The target is a universal stress protein from Bacilli, a member of a family associated with helping bacteria endure harsh conditions. The site combines a strand near the end of its chain, the face of a neighboring helix and the loop at its N-terminus.

Target sequence: MEEPNFDLKKILVGVDNSDDAQKAFKCAIKLAQATKAQLLVVTVLEKHDMNVYEVLDDDFIHGKREDVEQHVQEYVQFAENAGVQDVQGIISEGNPSETIVEDVIPKYHPDLLIIGSLDIKGPKKIFGSQAAAMAKHSPISVLVVR

Starting design, a 77-residue minibinder: HNMLRAVLDYILENPGAVIEVHRFPPGYPQPVRLTPDGEDITITAQADDEATLALARYIREELEEAREAFRERKAAQ

Folding the sequences together gives this model.
Amino acid sequence: MEEPNFDLKKILVGVDNSDDAQKAFKCAIKLAQATKAQLLVVTVLEKHDMNVYEVLDDDFIHGKREDVEQHVQEYVQFAENAGVQDVQGIISEGNPSETIVEDVIPKYHPDLLIIGSLDIKGPKKIFGSQAAAMAKHSPISVLVVR
Amino acid sequence: HNMLRAVLDYILENPGAVIEVHRFPPGYPQPVRLTPDGEDITITAQADDEATLALARYIREELEEAREAFRERKAAQ
């Protein structure tokens, strides 16, 4: 039987504003602290969550990206203050599961993906369906934190 | 140390966290759920095929070591 246990070197954690994502983020910090792994914090800007007026408004889209950049930096700073020595923020656009599985993982080569499970706030499908898709299609191990 | 042990230590130290482990080993999609249960962890397999049960059994073995270490850390506080 292949050994299912390995040393962590690079952890990828998906974040948004949900409570489950914050639990996933704190889990990722503790694992990175314990293993000295690099922590990659990724968020995905989803265009399909915008109404038709927001999508047609270039100033709104630009402001939306700047807000996401600010949030990612706050996560990065928090992890650095908690003692994670190597933290990097990543922002991508598109469908979260497709982008993370098809673009981010192949580019950064993480050993483990950590994500939250469900967000009852807002559209219920955003995290639940994306988490299930990532767990199903990911080429690497996935921790879903509830 | 290793990924699985770090996860088990995390759950023992953070009893509000429920974690599902997917694709462990890679290519095996059926999850194993790890639920905090006091100073123990309940290991729940979604499927009852031999591979999933073997994984759950392997996690149980690692958990015994993690629990002993956890108790020693708590006793030293």
């Amino acid at each position: 039987m292949e050994e299912p246990n390995f040393d962590l070197k690079k952890i990828l954690v998906g974040v948004d504003n949900s409570d489950d994502a914050q639990k996933a983020f704190k889990c990722a910090i503790k694992l990175a602290q314990a293993t000295k792994a690099q922590l990659l914090v990724v968020t995905v800007l989803e265009k399909h969550d915008m109404n038709v007026y927001e999508v047609l408004d270039d100033d709104f889209i630009h402001g939306k990206r700047e807000d996401v950049e600010q949030h990612v930096q706050e996560y990065v700073q928090f992890a650095e203050n908690a003692g994670v020595q190597d933290v990097q923020g990543i922002i991508s656009e598109g469908n979260p599961s497709e982008t993370i599985v098809e673009d981010v993982i192949p580019k950064y080569h993480p050993d483990l993906l950590i994500i939250g499970s469900l967000d009852i706030k807002g559209p219920k499908k955003i995290f639940g369906s994306q988490a299930a898709a990532m767990a199903k299609h990911s080429p690497i191990s996935v921790l879903v934190v509830r | 140390h290793n990924m699985l042990r770090a996860v088990l230590d995390y759950i023992l130290e953070n009893p509000g966290a429920v974690i599902e482990v997917h694709r462990f080993p890679p290519g095996y999609p059926q999850p194993v759920r790890l639920t905090p249960d006091g100073e123990d962890i309940t290991i729940t397999a979604q499927a009852d095929d031999e591979a999933t049960l073997a994984l759950a059994r392997y996690i149980r073995e690692e958990l015994e070591e993690a629990r002993e270490a956890f108790r020693e850390r708590k006793a030293a506080q």

Each candidate is made from the current lead, initially this design. All structures and outcomes here come from computation, not from experiment.

Would a candidate with A6→T, R23→L and E62→R bind the target better or worse than the starting design?

Prediction: Far worse. In the starting binder, strand residue R23 hydrogen-bonds to the backbone of target K136 and S138. On the binder's helices, A6 grazes target L31 and T35, while E62 makes no lasting contact. The candidate cannot be placed reliably on the target, so contacts cannot tell us which mutation is responsible.

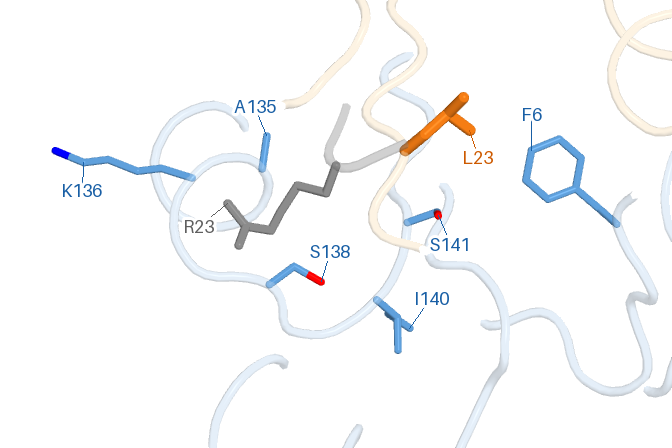
R23→L near target K136, S138 and S141, with the old side chain gray, the new one orange and target residues blue. Only one of the repeated predictions is pictured each time, with dashes for its possible hydrogen bonds; the text follows the consensus of the predictions, so the two can differ.

Does the V21→I candidate bind less or more avidly than the current lead?

Prediction: More avidly, and it becomes the lead. Both side chains rest against target L143 from the binder's first strand. Isoleucine's extra carbon may fill this hydrophobic spot more snugly, though no new contact appears and binder M3 loses touch with target L112.

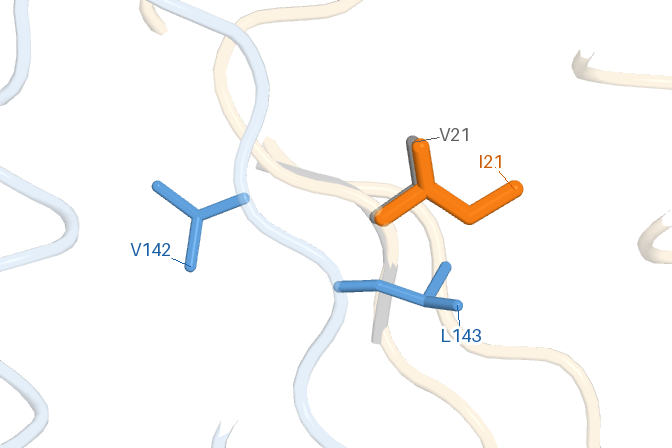
V21→I beside target V142 and L143.

Do I19→E, H22→N and R23→L make the binder stick better?

Prediction: Yes, and all three strand mutations carry forward. Binder I19 lies against target L143, whereas E19 forms a salt bridge with target R146, touches S117 and V144, and pairs with the backbone of V144. Binder N22 keeps the backbone bond to target V142 but leaves A135. Binder L23 trades arginine's hydrogen bonds for hydrophobic contact with target F6.

The pose also shifts, bringing binder M3 against target D111, L112 and S141. The new charge pair and packing may both help, but no single mutation can take the credit.

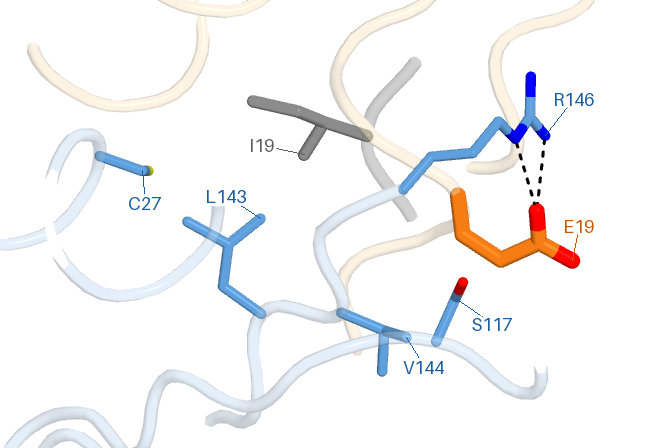
I19→E among target S117, L143, V144 and R146.

Would the F24→L candidate bind the target better or worse than the current lead?

Prediction: Neither, so the lead stays. In the loop after the binder's first strand, F24 covers target P139 and I140. Leucine loses I140 but retains P139 and the backbone hydrogen bond to target S141. Nearby, binder P26 picks up target N5.

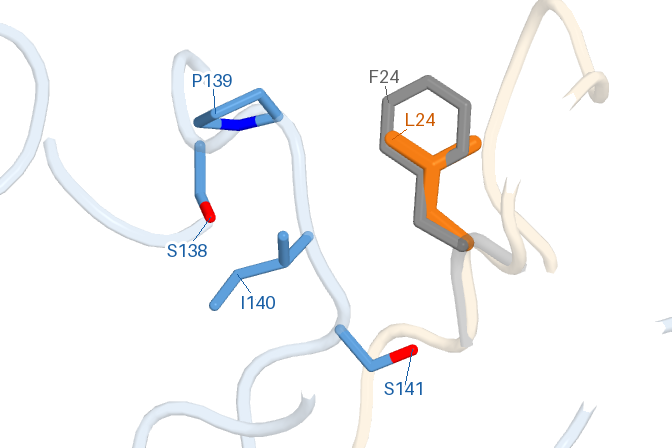
F24→L beside target P139, I140 and S141.

Does E20→L give a looser or a tighter grip?

Prediction: About the same grip, and the mutation is left behind. Either residue touches target V144 and bonds to it backbone to backbone. That strand pairing uses main-chain atoms, which may explain why charged and hydrophobic side chains serve equally well.

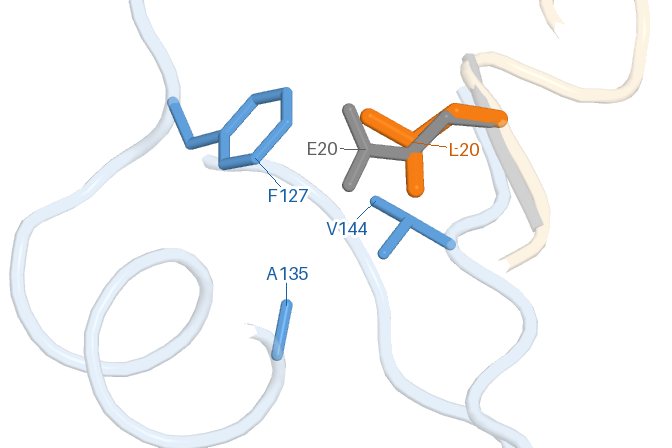
E20→L with target F127, A135 and V144.

Does Y10→K help the binder hold on to the target?

Prediction: No, it makes binding far worse. On the binder's first helix, Y10 lies against target C27 and K30. Lysine reaches both, but the pose shifts: binder H1 loses its backbone bond to target L8, and binder M3 leaves target D111 and S141. A flexible, positive side chain is probably a poor substitute for a broad ring next to the target's own lysine.

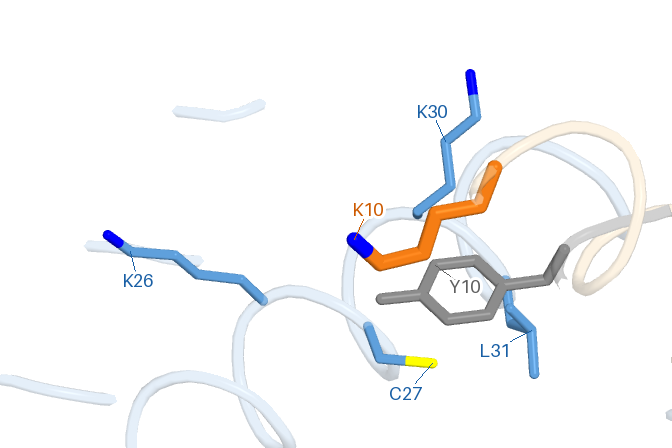
Y10→K facing target K26, C27, K30 and L31.

Would a candidate with Y10→F, Y28→W and A54→W bind better or worse than the current lead?

Prediction: About the same, so none of the three is kept. Binder F10 still meets target C27 and K30, suggesting that tyrosine's hydroxyl is dispensable. In the lead, loop residue Y28 touches target P4 and second-helix residue A54 touches target M1. Each tryptophan reaches both, with no net benefit to the candidate.

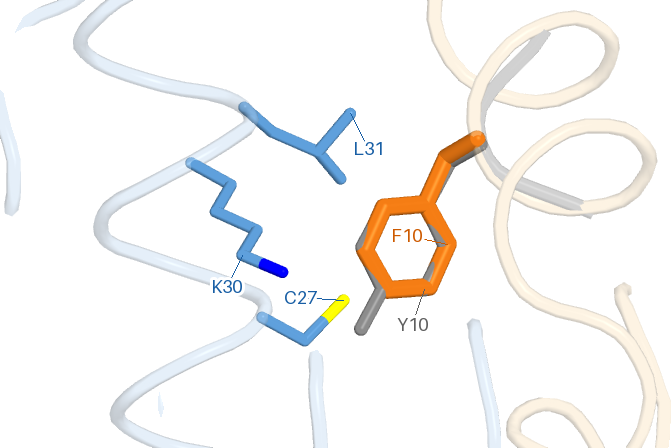
Y10→F facing target C27, K30 and L31.

With E19→R, L23→E and L55→V, does the candidate bind less or more avidly?

Prediction: Far less avidly. Binder R19 replaces the salt bridge to target R146 with neighboring positive charges. Binder E23 gains a backbone bond to target S141 but loses F6, and shortening L55 on the binder's second helix removes its contacts with target P4 and F6. Both repulsion and lost packing are plausible causes, and they cannot be separated here.

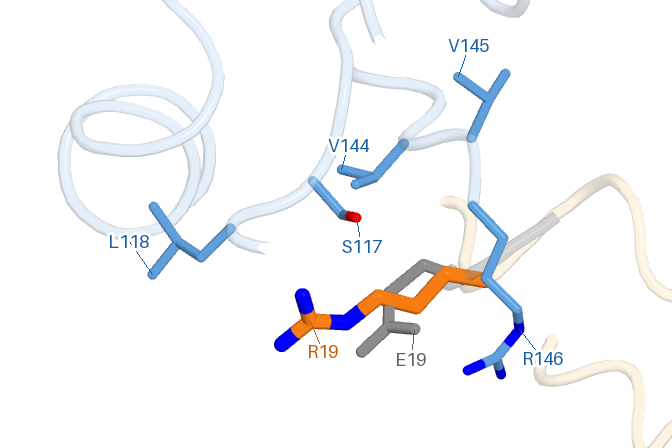
E19→R near target S117, V144 and R146.

Does F24→Q make the binder stick better?

Prediction: No, binding stays roughly where it was, and the lead stands. Glutamine gives up the ring's contacts with target P139 and I140, while the backbone bond to S141 survives and binder P26 meets target N5. The ring appears to be optional.

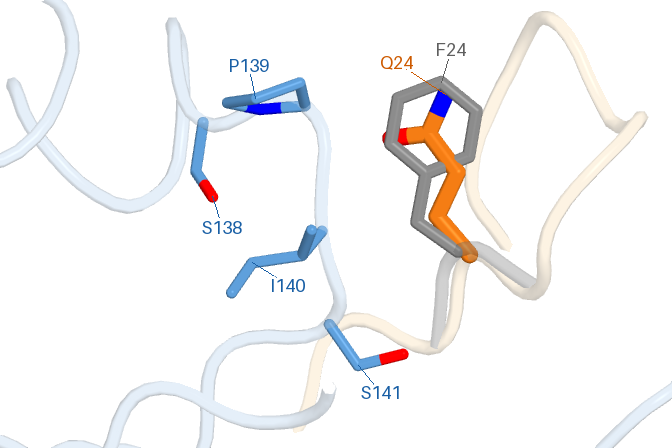
F24→Q beside target P139, I140 and S141.

Would the Y28→S candidate bind better or worse than the current lead?

Prediction: Neither, and tyrosine stays. The small serine leaves target P4 and, in a shifted pose, bonds backbone to backbone with target A135. The backbone bond to target R146 passes from binder A17 to E19. These gains and losses may simply cancel.

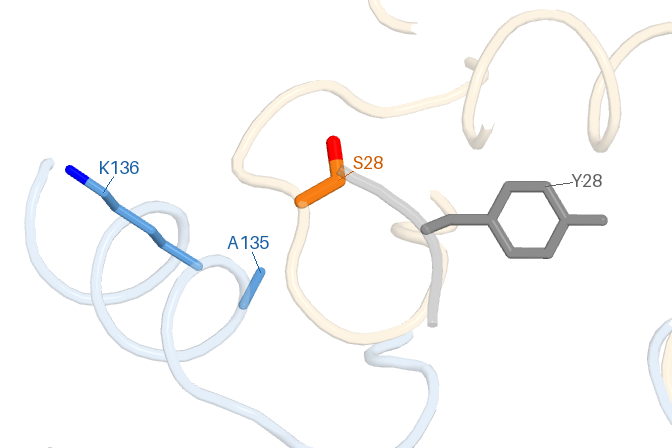
Y28→S near target A135 and K136, with the old binder laid onto the new pose.

Does E19→Q loosen or tighten the binder's hold?

Prediction: The hold is much the same, so the lead is unchanged. Glutamine loses the salt bridge to target R146 and the contact with S117, yet still touches V144 and R146 and keeps its backbone bond. This single mutation suggests that the salt bridge adds little.

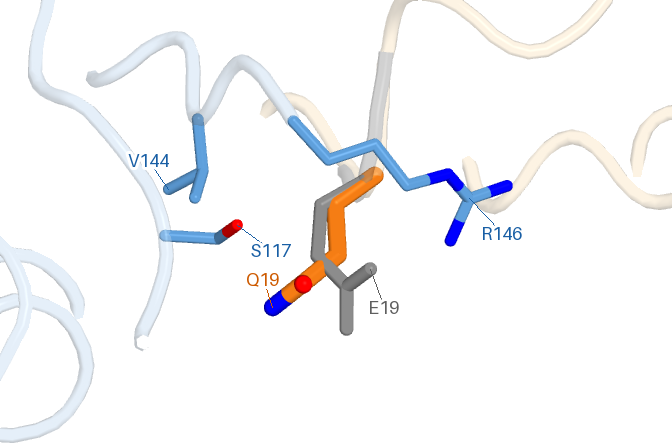
E19→Q with target S117, V144 and R146.

Does F24→Y improve binding?

Prediction: No, it stays about level, and the mutation is not kept. Tyrosine reproduces phenylalanine's contacts with target P139, I140 and S141, and its added hydroxyl finds no new partner on the target.

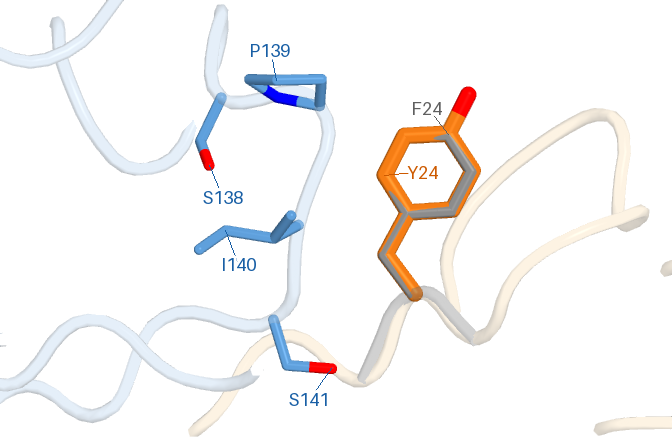
F24→Y beside target P139, I140 and S141.

Would a candidate with H1→Y, Y58→H and I59→Y bind better or worse?

Prediction: Far worse. Binder Y1 keeps histidine's contacts with target L8 and T35 and adds a backbone hydrogen bond to D7. On the binder's second helix, Y58 spans target E3, P4 and F6, but H58 reaches only P4. Binder Y59 meets target F6, as isoleucine does. Reduced coverage at 58 or crowding at 59 could explain the drop, though neither is tested alone.

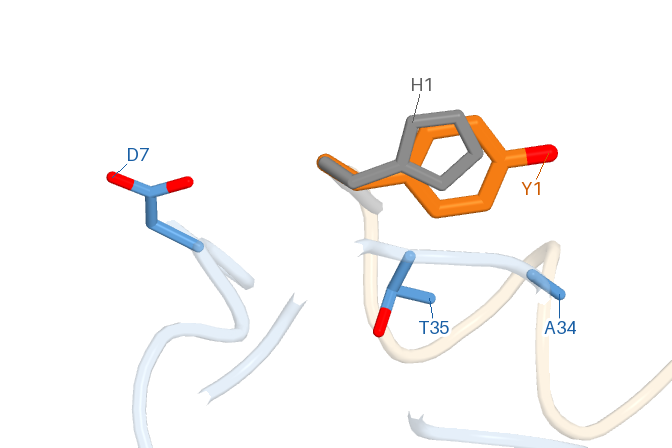
H1→Y near target D7, A34 and T35.

Do H1→M, F24→L and R57→E make binding less or more avid?

Prediction: About equally avid, so the lead holds. Methionine loses histidine's backbone bond to target L8 and only brushes A34 and T35. Binder L24 again drops target I140, and position 57 makes no lasting contact, whichever charge it carries. New contacts from binder N2 to target F6 and binder P26 to target N5 may compensate.

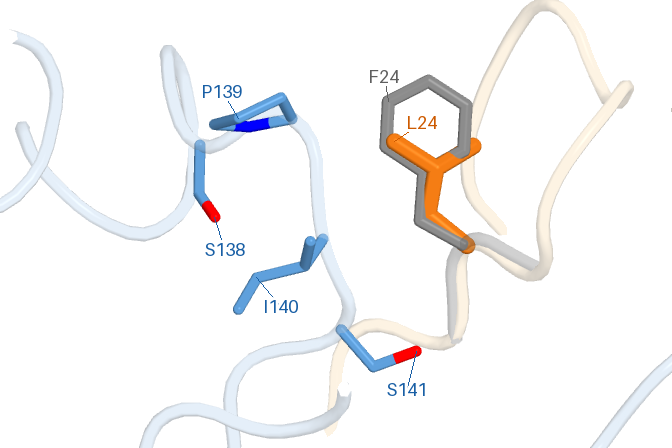
F24→L with target S138, P139, I140 and S141.

Do G16→Y, A17→F and E19→Y help the binder stick?

Prediction: No, binding hardly moves, and none is adopted. In the binder's loop, position 16 still only skims target R146, and 17 keeps its backbone bond to that residue. Binder Y19 exchanges target S117 and R146 for F127 while staying paired with V144, another sign that the salt bridge is replaceable.

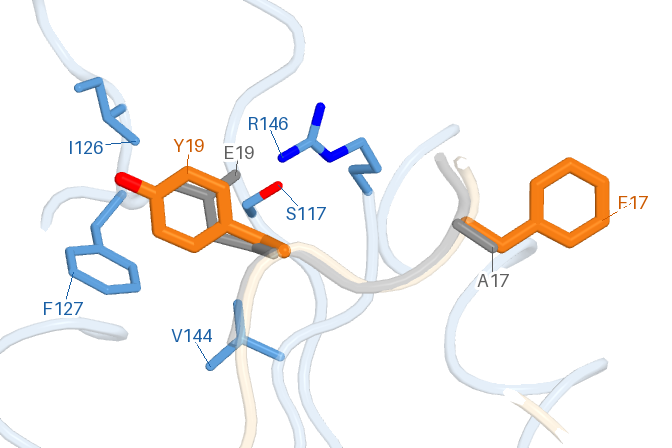
E19→Y and A17→F among target S117, F127, V144 and R146.

Would a candidate with H1→P, I21→M and N22→H bind the target better or worse than the current lead?

Prediction: Neither, and the lead remains. Binder P1 still touches target T35 but loses the backbone bond to L8. Binder M21 extends beyond target L143 to C27 and V145. In a shifted pose, binder H22 meets target F127 and pairs with V144 instead of V142, while binder M3 leaves target D111 and S141.

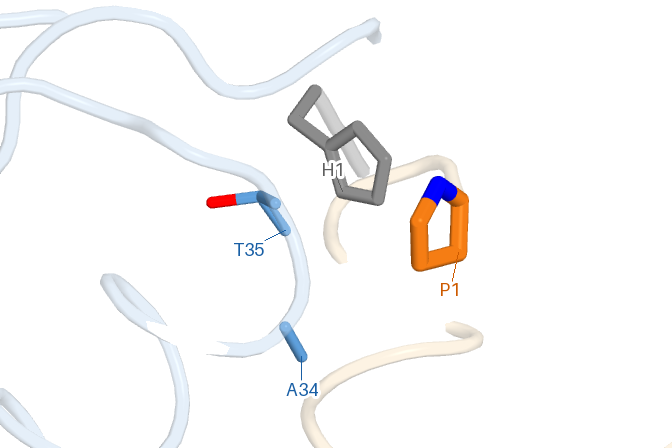
H1→P near target A34 and T35, with the old binder laid onto the new pose.

The best design overall carries I19→E, V21→I, H22→N and R23→L. It is predicted to bind far better than the start, with a confidently modelled interface.

Final sequence: HNMLRAVLDYILENPGAVEEINLFPPGYPQPVRLTPDGEDITITAQADDEATLALARYIREELEEAREAFRERKAAQ

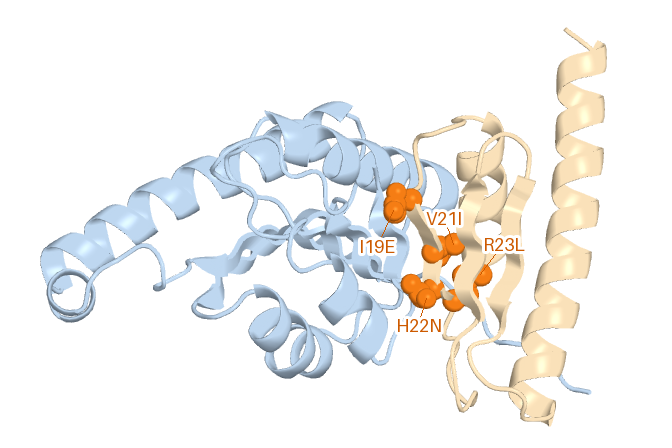
The whole final complex, with the target pale blue, the binder pale orange and side chains that differ from the start as orange spheres.

So what does this target want? The predictions favor a binder whose residues 17 to 22 pair, backbone to backbone, with target V142, V144 and R146, and whose position 21 presents a hydrophobic side chain to L143, with isoleucine preferred over valine. They also favor an aromatic ring at binder position 10 against target C27 and K30. Binder M3, L23, L55, Y58 and I59 form a largely hydrophobic cradle for target F6, although evidence for its importance comes only from combined mutations.

Binder positions 20, 24 and 28 tolerate varied side chains, and 19 accepts acidic or neutral ones. Extra aromatic bulk at 16, 17, 28 and 54 brings no predicted gain in the combinations tried. The predictions argue against lysine at 10 and, less certainly, against a positive charge facing target R146 or smaller or more polar side chains around target P4 and F6.